Engineer: A phenylalanine sits on a helix at this site, with an isoleucine and several aspartates nearby. It belongs to our target, a type I restriction modification DNA specificity domain-containing protein from Pseudomonadota.

The target sequence is: MNLTQDQHRRWVSSFFNSKVKEFDFYLRSVIDCCDQSMQRFLSGQQGDEQTESKIVYAFSAFSNTVQTLKDAGSTFLNPTITWKDIEDLRHGKFIWLSRNAATHDGNPVISAWSDGRYFVPNDIHRFGRAGDLIEIPAPAVDAARFCLEFAQDFSAFLAIRLSSLGPVEGPKPNIAEIQQFLHSPVVPDFVRQLFDKQKVEIERVLAQVKTDPVGDAIASLRAIETFCEARLKA

The starting binder, a nanobody, is: QVQLQESGGGLVQPGGSLRLSCAASGDTAIIYAVGWYRQSPGKQRELVATIINKRIPIHVYSVKGRFTISRENAKNAWYLQMNSLKPEDTGVYYCHARIKGFYNSWGQGTQVTVSS

Predicted structure:
């Protein structure tokens, strides 16, 4: 790998934007599980084991993306993002520390259900690596609400932190690398021939492509914030 | 509850300076961030600068190097020093507090006009 530091920063910015989209996806997965549960309750149906497993998986994935975004953001933000910054957000301490309870202790975390809603039934107690007792208070609200509240705050925090960055152009397609791939056995001959016919036009179009992964990430984070606000008001 | 009182706007020539002030009162212990937003005519409010957790100053790119946000601990006061002002900086500047949990408290707004 012979990337300059500037090329590395561009790549990490694009990776960060991709992880914002994953965060959004898993947030919506948690909310969909909760909506589905509520619809079943209102129609007189009971929950099933598959639905209960889905919320556990979706929440686990959601909470893991928080760490990924913190770590990725810290590679290009100054000062770095700390867990104290996360803990200061609504439910941030719970979101961060409960991941360790699930990973190391096998705790499903979201394991109670009442009237169509999922809950964390009890405070989580575990021992840290030094033998110290770690207490993780259960959120006082249902899973949909605490995920939406946290995501609203985290998205706003990240968007603010990113707003201090100047424009960063993301990675551009390399025409030589595209040509090398096109000579792979998996690429049909007609695709190769079409590219060769259009090569000058393709090069011209690619030279005009502009990317703004920081701007895209800010826009995505603001959209998540708006989604959370709308759902919390409903 | 947090109340914000702001001051310091005015008319200034391009290249000039202004200093905005914001005093917070009420339950200031629950404040997560205090900063400044501005609104140009026909546009939405946009972030200018903020201090997160009373210690992390953030300035948006367009004002970086020209504006400086600061805080005075003993007075629960925040300041926006605006140097090298441009006509594009014209707008109503609002002090904004983000409160841990939910919301937002806004000042009344102070007009900043940069014109010859």
């Amino acid at each position: 790998m012979n990337l300059t530091q500037d090329q590395h920063r561009r790549w990490v910015s694009s990776f960060f934007n991709s992880k914002v989209k994953e965060f959004d996806f898993y947030l919506r997965s948690v909310i969909d599980c909760c909506d589905q549960s509520m619809q079943r309750f209102l129609s007189g149906q009971q929950g099933d084991e598959q639905t209960e497993s889905k919320i556990v998986y979706a929440f686990s994935a959601f909470s893991n993306t928080v760490q990924t975004l913190k770590d990725a953001g810290s590679t290009f933000l100054n000062p770095t993002i700390t867990w104290k910054d996360i803990e200061d957000l609504r439910h941030g301490k719970f979101i961060w520390l409960s991941r360790n309870a699930a990973t190391h202790d096998g705790n499903p975390v979201i394991s109670a259900w009442s009237d169509g809603r999922y809950f964390v039934p009890n405070d989580i107690h575990r021992f840290g690596r030094a033998g110290d007792l770690i207490e993780i208070p259960a959120p006082a609200v249902d899973a949909a609400r605490f995920c939406l509240e946290f995501a609203q705050d985290f998205s706003a925090f990240l968007a603010i932190r990113l707003s201090s960055l100047g424009p960063v152009e993301g990675p551009k397609p390399n025409i030589a690398e595209i040509q090398q791939f096109l000579h792979s056995p998996v690429v049909p001959d007609f695709v190769r021939q079409l590219f060769d016919k259009q090569k000058v036009e393709i090069e011209r179009v690619l030279a005009q492509v502009k990317t703004d992964p920081v701007g895209d990430a800010i826009a995505s984070l603001r959209a998540i914030e708006t989604f959370c606000e709308a759902r919390l008001k409903a | 509850q947090v109340q914000l009182q702001e001051s310091g706007g005015g008319l200034v020539q391009p290249g000039g300076s202004l200093r905005l002030s914001c005093a917070a009162s009420g339950d200031t212990a629950i404040i997560y961030a205090v900063g400044w937003y501005r609104q140009s005519p026909g546009k939405q409010r946009e972030l200018v600068a903020t201090i997160i957790n009373k210690r992390i100053p953030i300035h948006v790119y367009s004002v970086k190097g020209r504006f400086t946000i600061s805080r005075e601990n003993a007075k629960n006061a925040w300041y926006l020093q605006m140097n090298s002002l441009k006509p594009e900086d014209t707008g109503v500047y609002y002090c904004h507090a983000r409160i841990k949990g939910f919301y937002n408290s806004w000042g009344q707004g102070t007009q900043v006009t940069v014109s010859s």

Analyst: All structures and binding effects here are computed, not measured. Numbering runs sequentially along each chain, not by an antibody scheme. Each mutant is compared with its parent, the best design so far.

Engineer: The binder's Arg55, in CDR2, forms a salt bridge with target Asp85. How would Arg55→Gly change the interaction?

Analyst: It is predicted to weaken it greatly, leaving no reliable docking. Glycine removes the positive charge that pairs with the aspartate and may also loosen the loop.

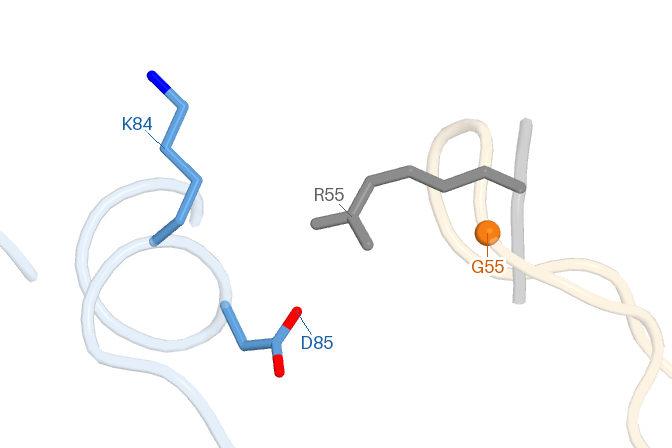
Arg55→Gly is shown near target Lys84 and Asp85, with the old side chain gray, the new residue orange and target residues blue. Each close-up shows one of several predicted models, with close polar atoms joined by dashes; the text goes by what most predictions agree on, which may be fewer bonds.

Engineer: Val34 in CDR1 has no steady target contact. Should Val34→Ile bind less or more avidly than the parent?

Analyst: About equally, by prediction. Isoleucine makes no lasting contact either, which probably explains it. The parent stays.

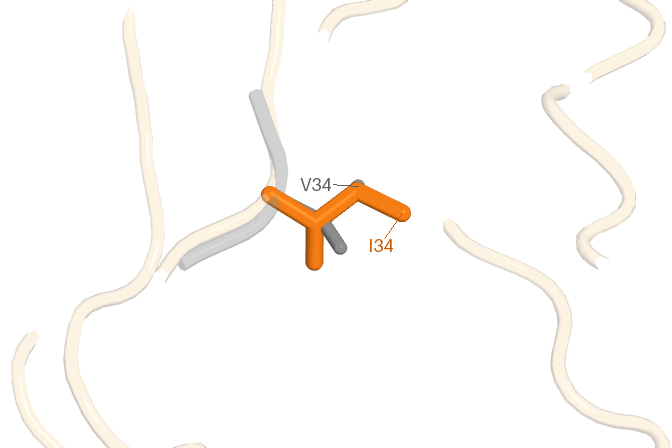
Val34→Ile is shown with no target residue close enough to draw.

Engineer: Thr28 in CDR1 has no stable partner, while Ile52 in CDR2 rests against target Phe157. Do Thr28→Ile and Ile52→Glu together make a better or worse binder?

Analyst: A worse one in the predictions, with no dependable placement. A charge against the aromatic ring is a plausible cause, but this pair cannot separate the two replacements.

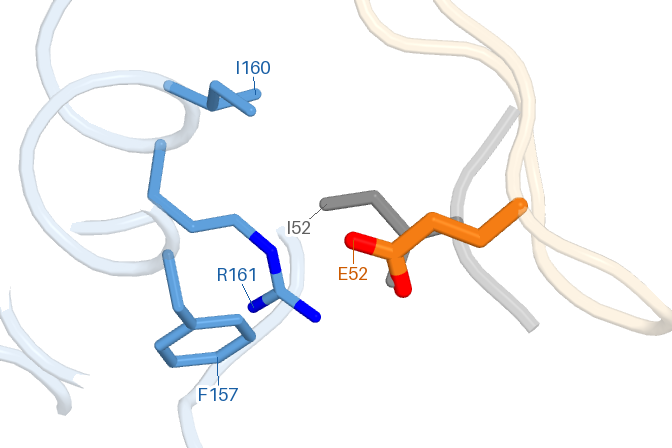
Ile52→Glu is shown with target Phe157, Ile160 and Arg161.

Engineer: Ala33 in CDR1 makes no consistent contact. Could Ala33→Asn weaken the interaction?

Analyst: Yes, it is predicted to. Asn33 finds no steady partner, but the binder's Asn53 switches its hydrogen bond from target Asp88 to Asp85. Binder Phe102 takes over from Tyr32 against target Leu89, and Gly101 loses its backbone bond to target Arg90. The larger side chain may be nudging the loops.

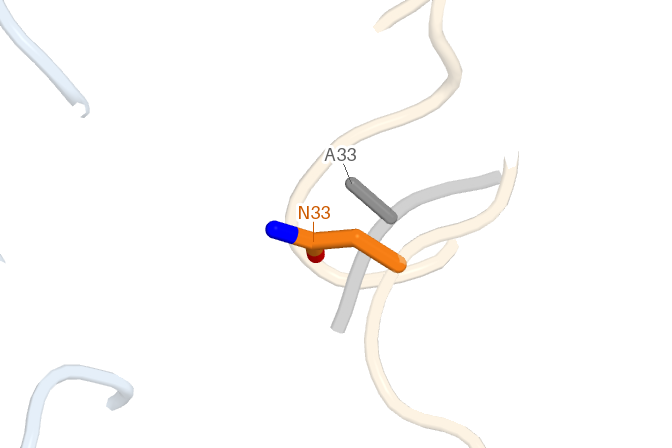
Ala33→Asn is shown with no target residue within drawing range.

Engineer: Tyr32 in CDR1 lies against target Asp88 and Leu89, and Gly101 in CDR3 has that backbone bond to Arg90. Is the mutant with Tyr32→Val and Gly101→Thr better than the parent?

Analyst: No, it is modelled as far poorer, and its position is uncertain. Valine lacks the ring's reach and threonine restricts the backbone, so either could contribute.

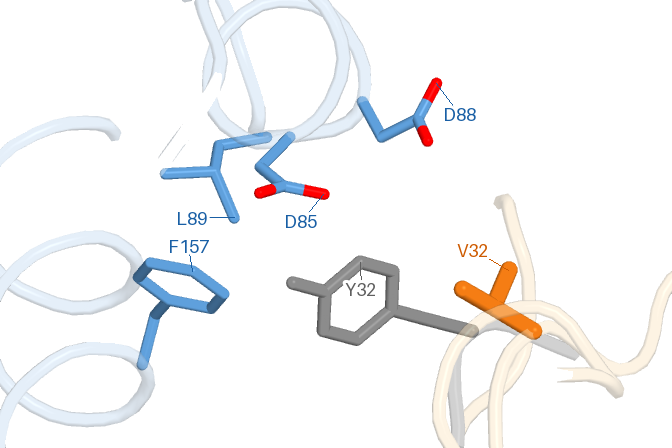
Tyr32→Val is shown with target Asp85, Asp88, Leu89 and Phe157.

Engineer: Thr50 in CDR2 touches target Ile160. How would Thr50→Lys change the interaction, together with Gly101→Leu at the glycine bonded to target Arg90?

Analyst: It would weaken the predicted interaction sharply, and no convincing complex emerges. Both replacements add bulk where small residues meet the target, so crowding is possible at either.

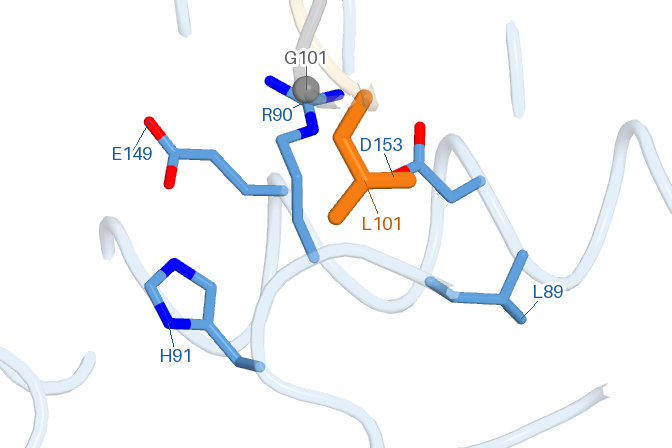
Gly101→Leu is laid onto the parent's pose beside target Leu89, Arg90, His91, Glu149 and Asp153.

Engineer: Lys54 in CDR2 has no regular target partner. Should Lys54→Arg bind less or more avidly?

Analyst: About as avidly, as modelled, so it is not kept. Arginine preserves the charge and likewise stays unengaged.

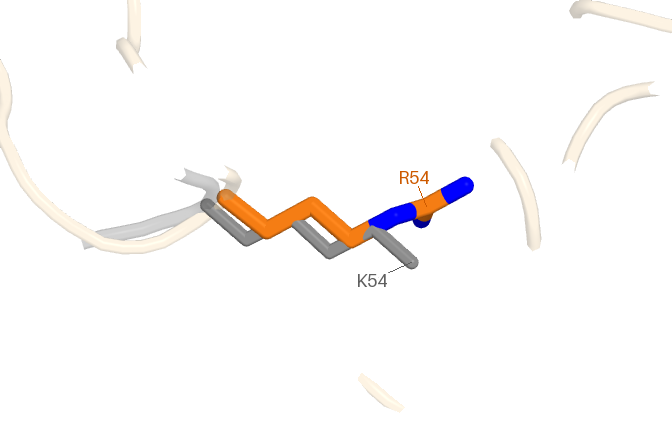
Lys54→Arg is shown with no target residue near enough to include.

Engineer: In CDR2, Asn53 hydrogen-bonds to target Asp88, and His59 grazes target Ser163 and Ser164. Do Asn53→Lys and His59→Tyr make a better or worse binder?

Analyst: A far worse one, by prediction, with no trustworthy pose. Lysine's charge suits an aspartate, but its length may not fit where asparagine bonds. The tyrosine could also be responsible.

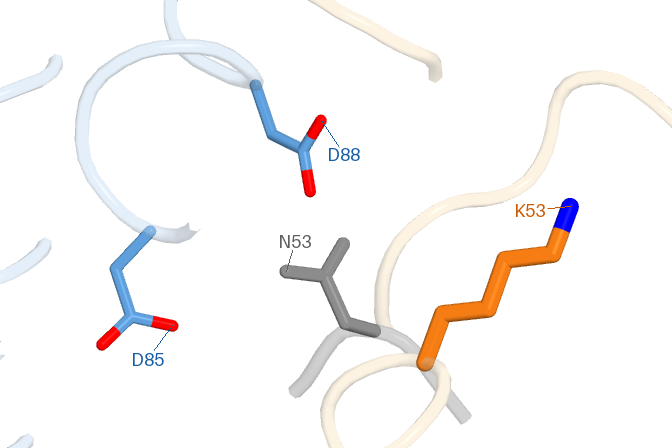
Asn53→Lys is shown with target Asp85 and Asp88.

Engineer: Could Ile52→Glu alone, at the binder's contact with target Phe157, weaken the interaction?

Analyst: Yes, the computed loss is large, and the binder has no settled placement. Burying a carboxylate against a nonpolar ring probably costs too much lost hydration. The contacts do not explain why the earlier pairing with Thr28→Ile suffers less.

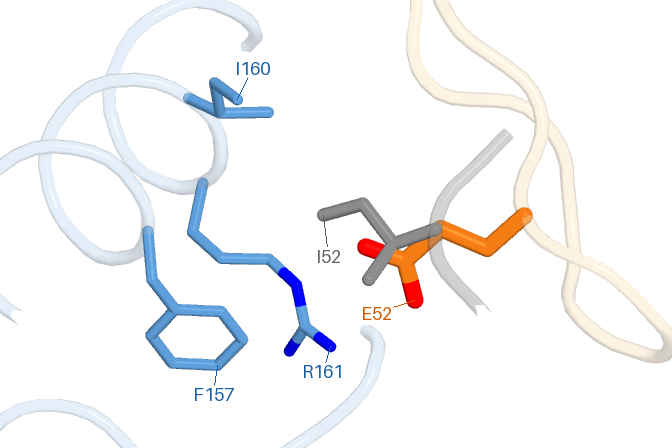
Ile52→Glu is shown beside target Phe157, Ile160 and Arg161.

Engineer: Ile56 in CDR2 only brushes target Asp85, and Phe102 in CDR3 leans on target Arg90. Is the mutant with Ile56→Leu and Phe102→Ser better than the parent?

Analyst: Yes, it is predicted to be far better, and it becomes the parent. Leu56 meets target Pro79 and Ser102 hydrogen-bonds to target Gln152, although Gly101 loses its bond to Arg90. Leucine's shape may suit the nonpolar proline ring, and serine may suit its polar surroundings, but neither can take the credit alone.

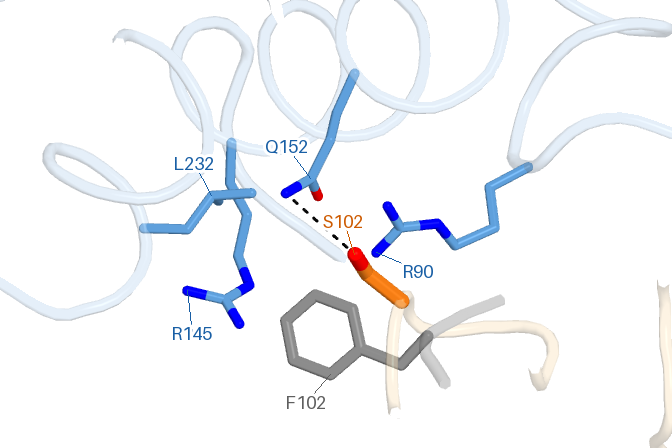
Phe102→Ser is shown with target Arg90, Arg145, Gln152 and Leu232.

Engineer: Lys100 in CDR3 makes only glancing contact with target Asp88 and Arg90. How would Lys100→Leu change the interaction?

Analyst: It is expected to strengthen it, and the replacement is carried forward. Leu100 nestles against target Leu89, Arg90 and Asp153. It probably covers their nonpolar portions while removing a positive charge near the arginine.

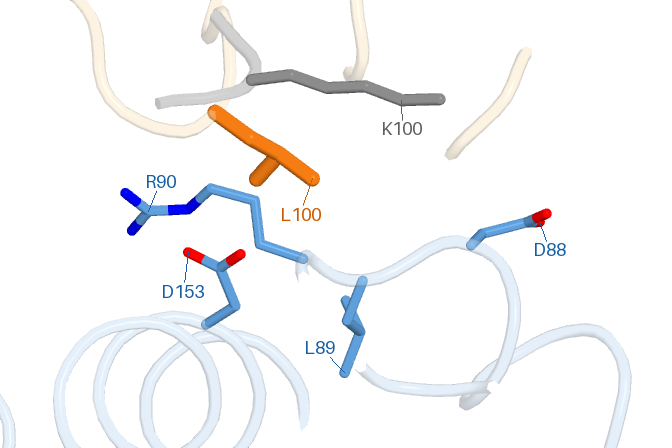
Lys100→Leu is shown with target Asp88, Leu89, Arg90 and Asp153.

Engineer: With Leu100 now against target Leu89, Arg90 and Asp153, should Leu100→Met bind less or more avidly?

Analyst: Less avidly, by prediction. Methionine keeps Leu89 and Arg90 but loses Asp153, and a bond from binder Ser102 to target Gln152, not steady in this parent, reappears. The flexible, unbranched chain may fill the space less snugly, so leucine stays.

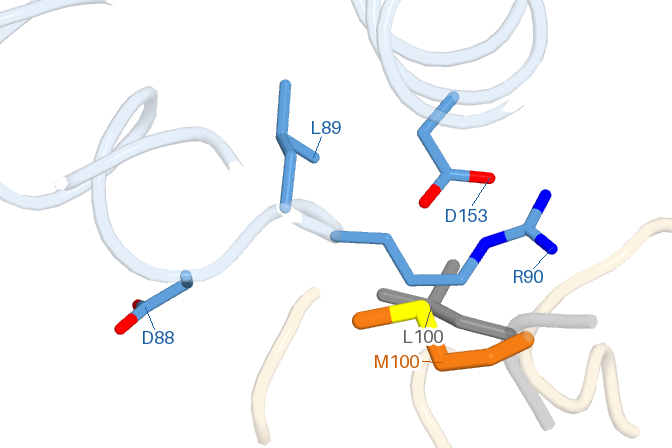
Leu100→Met is shown with target Asp88, Leu89, Arg90 and Asp153.

Engineer: The parent's Arg55 now bridges both target Asp85 and Asp88, and Leu100 packs as before. Do Arg55→Lys and Leu100→Ile make a better or worse binder?

Analyst: A much worse one, as modelled. Lys55 keeps only the Asp88 bridge and sits near the like charge of target Lys84, while Ile100 touches only Arg90. New packing of binder Ile52 on target Ile160 and binder Leu56 on target Arg161 does not compensate. Both replacements look conservative, but lysine lacks arginine's forked tip and isoleucine branches closer to the backbone. Either difference could matter.

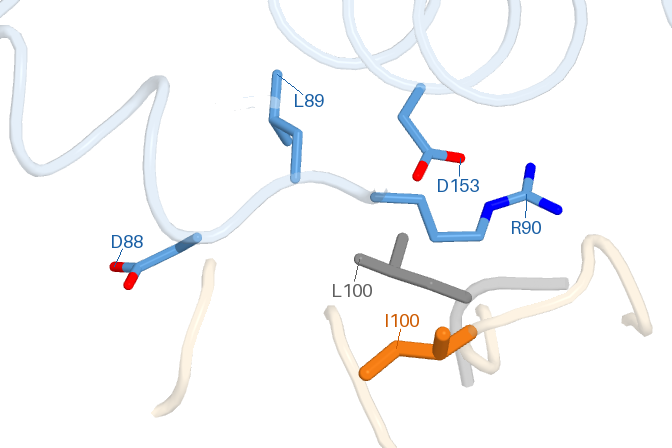
Leu100→Ile is shown with target Asp88, Leu89, Arg90 and Asp153.

Engineer: The binder's Asn53 touches and hydrogen-bonds to target Asp88. Could Asn53→Glu weaken the interaction?

Analyst: Yes, severely in the predictions, which give no reliable arrangement. A hydrogen-bond donor becomes a negative charge beside an aspartate, so repulsion is the likely cause.

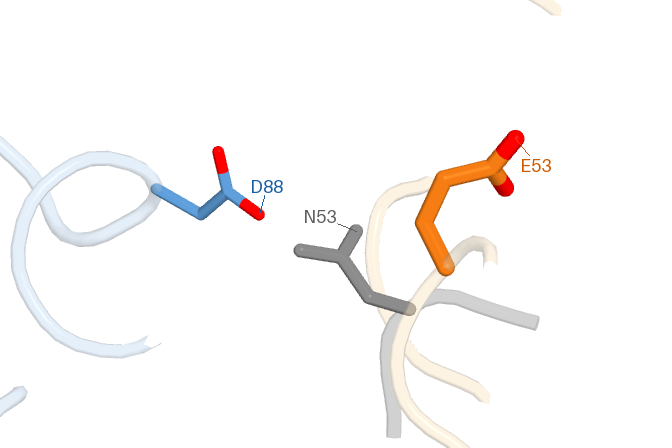
Asn53→Glu is shown with target Asp88.

Engineer: The binder's Leu56 rests on target Pro79. Is the Leu56→Glu mutant better than the parent?

Analyst: No, it is predicted to be far poorer and cannot be placed with confidence. Glutamate probably gives up the nonpolar contact while bringing negative charge near target Asp85.

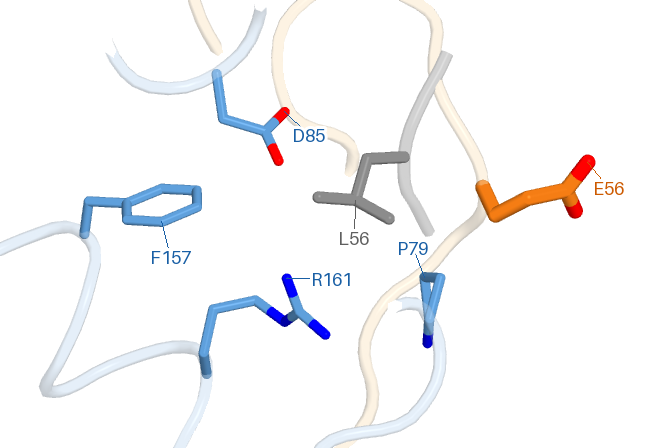
Leu56→Glu is shown with target Pro79, Asp85, Phe157 and Arg161.

Engineer: Ile58 in CDR2 contacts target Ile160 and Arg161, and Leu100 contacts target Leu89, Arg90 and Asp153. How would Ile58→Val with Leu100→Asn change the interaction?

Analyst: The predicted interaction hardly changes, so the parent stays. Val58 keeps only Ile160 and Asn100 only Arg90. However, binder Leu56 gains target Arg161, and the Gly101 backbone hydrogen-bonds to target Gln152 and Asp153. These gains may offset the lost packing, suggesting that CDR3 has another way to engage this patch.

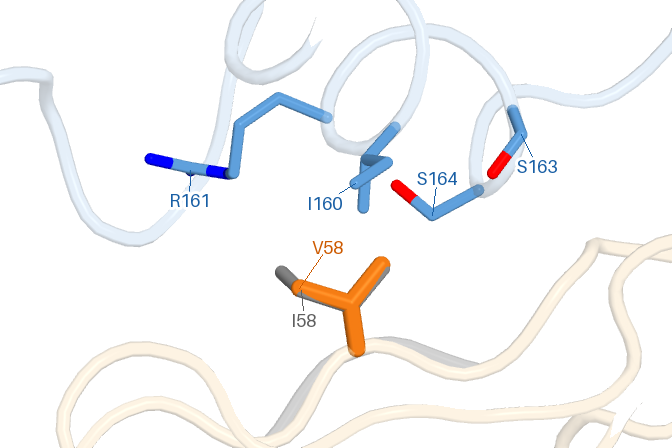
Ile58→Val is shown with target Ile160, Arg161, Ser163 and Ser164.

Engineer: Does Leu56→Tyr, at the binder's contact with target Pro79, make a better or worse binder?

Analyst: A far worse one, by prediction. Tyr56 keeps Pro79, adds target Asp85 and Arg161, and hydrogen-bonds to Asp85, so the contacts do not explain the loss. The ring may be awkward to accommodate, and more contacts need not mean a better design.

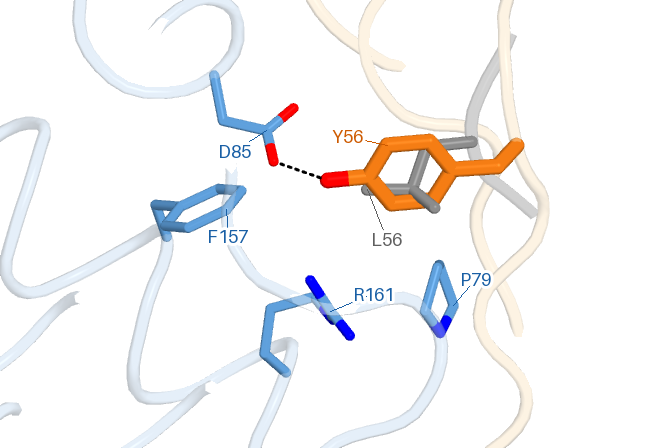
Leu56→Tyr is shown with target Pro79, Asp85, Phe157 and Arg161.

Engineer: Which design is best overall?

Analyst: The one carrying Ile56→Leu, Lys100→Leu and Phe102→Ser. It is predicted to bind far better than the start, with a confidently modelled interface.

Its sequence is: QVQLQESGGGLVQPGGSLRLSCAASGDTAIIYAVGWYRQSPGKQRELVATIINKRLPIHVYSVKGRFTISRENAKNAWYLQMNSLKPEDTGVYYCHARILGSYNSWGQGTQVTVSS

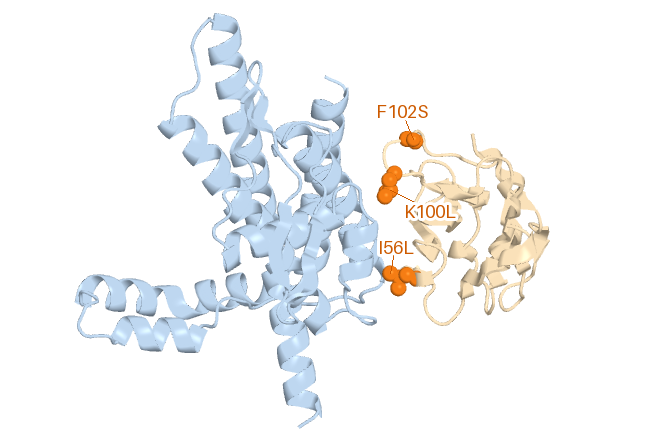
The final complex is shown with the target pale blue, the binder pale orange and the side chains that differ from the start as orange spheres.

Engineer: What does this target want from a binder?

Analyst: The predictions favor a CDR2 that offers hydrogen-bond donors and positive charge to the acidic patch, with Arg55 bridging target Asp85 and Asp88 and Asn53 bonding to Asp88. Beside these they favor aliphatic side chains: Ile52 on target Phe157, Leu56 on target Pro79, and Ile58 on target Ile160 and Arg161.

In the other loops, Tyr32 and Leu100 meet target Leu89, with the leucine also reaching Arg90 and Asp153. Asparagine at 100 is comparable when paired with Val58. Ser102 has no steady contact in the final complex. In the framework, Leu47 touches target Ile160, Tyr61 bonds backbone to backbone with target Ser163 and lies along Leu165 to Pro167, and Lys64 bonds to the backbone of target Ser164, though no mutant tests these.

The predictions argue against glutamate at binder positions 52, 53 or 56, glycine at 55, tyrosine at 56, methionine at 100 and asparagine at 33. Larger residues at 101 also look risky, although that evidence comes only from paired replacements.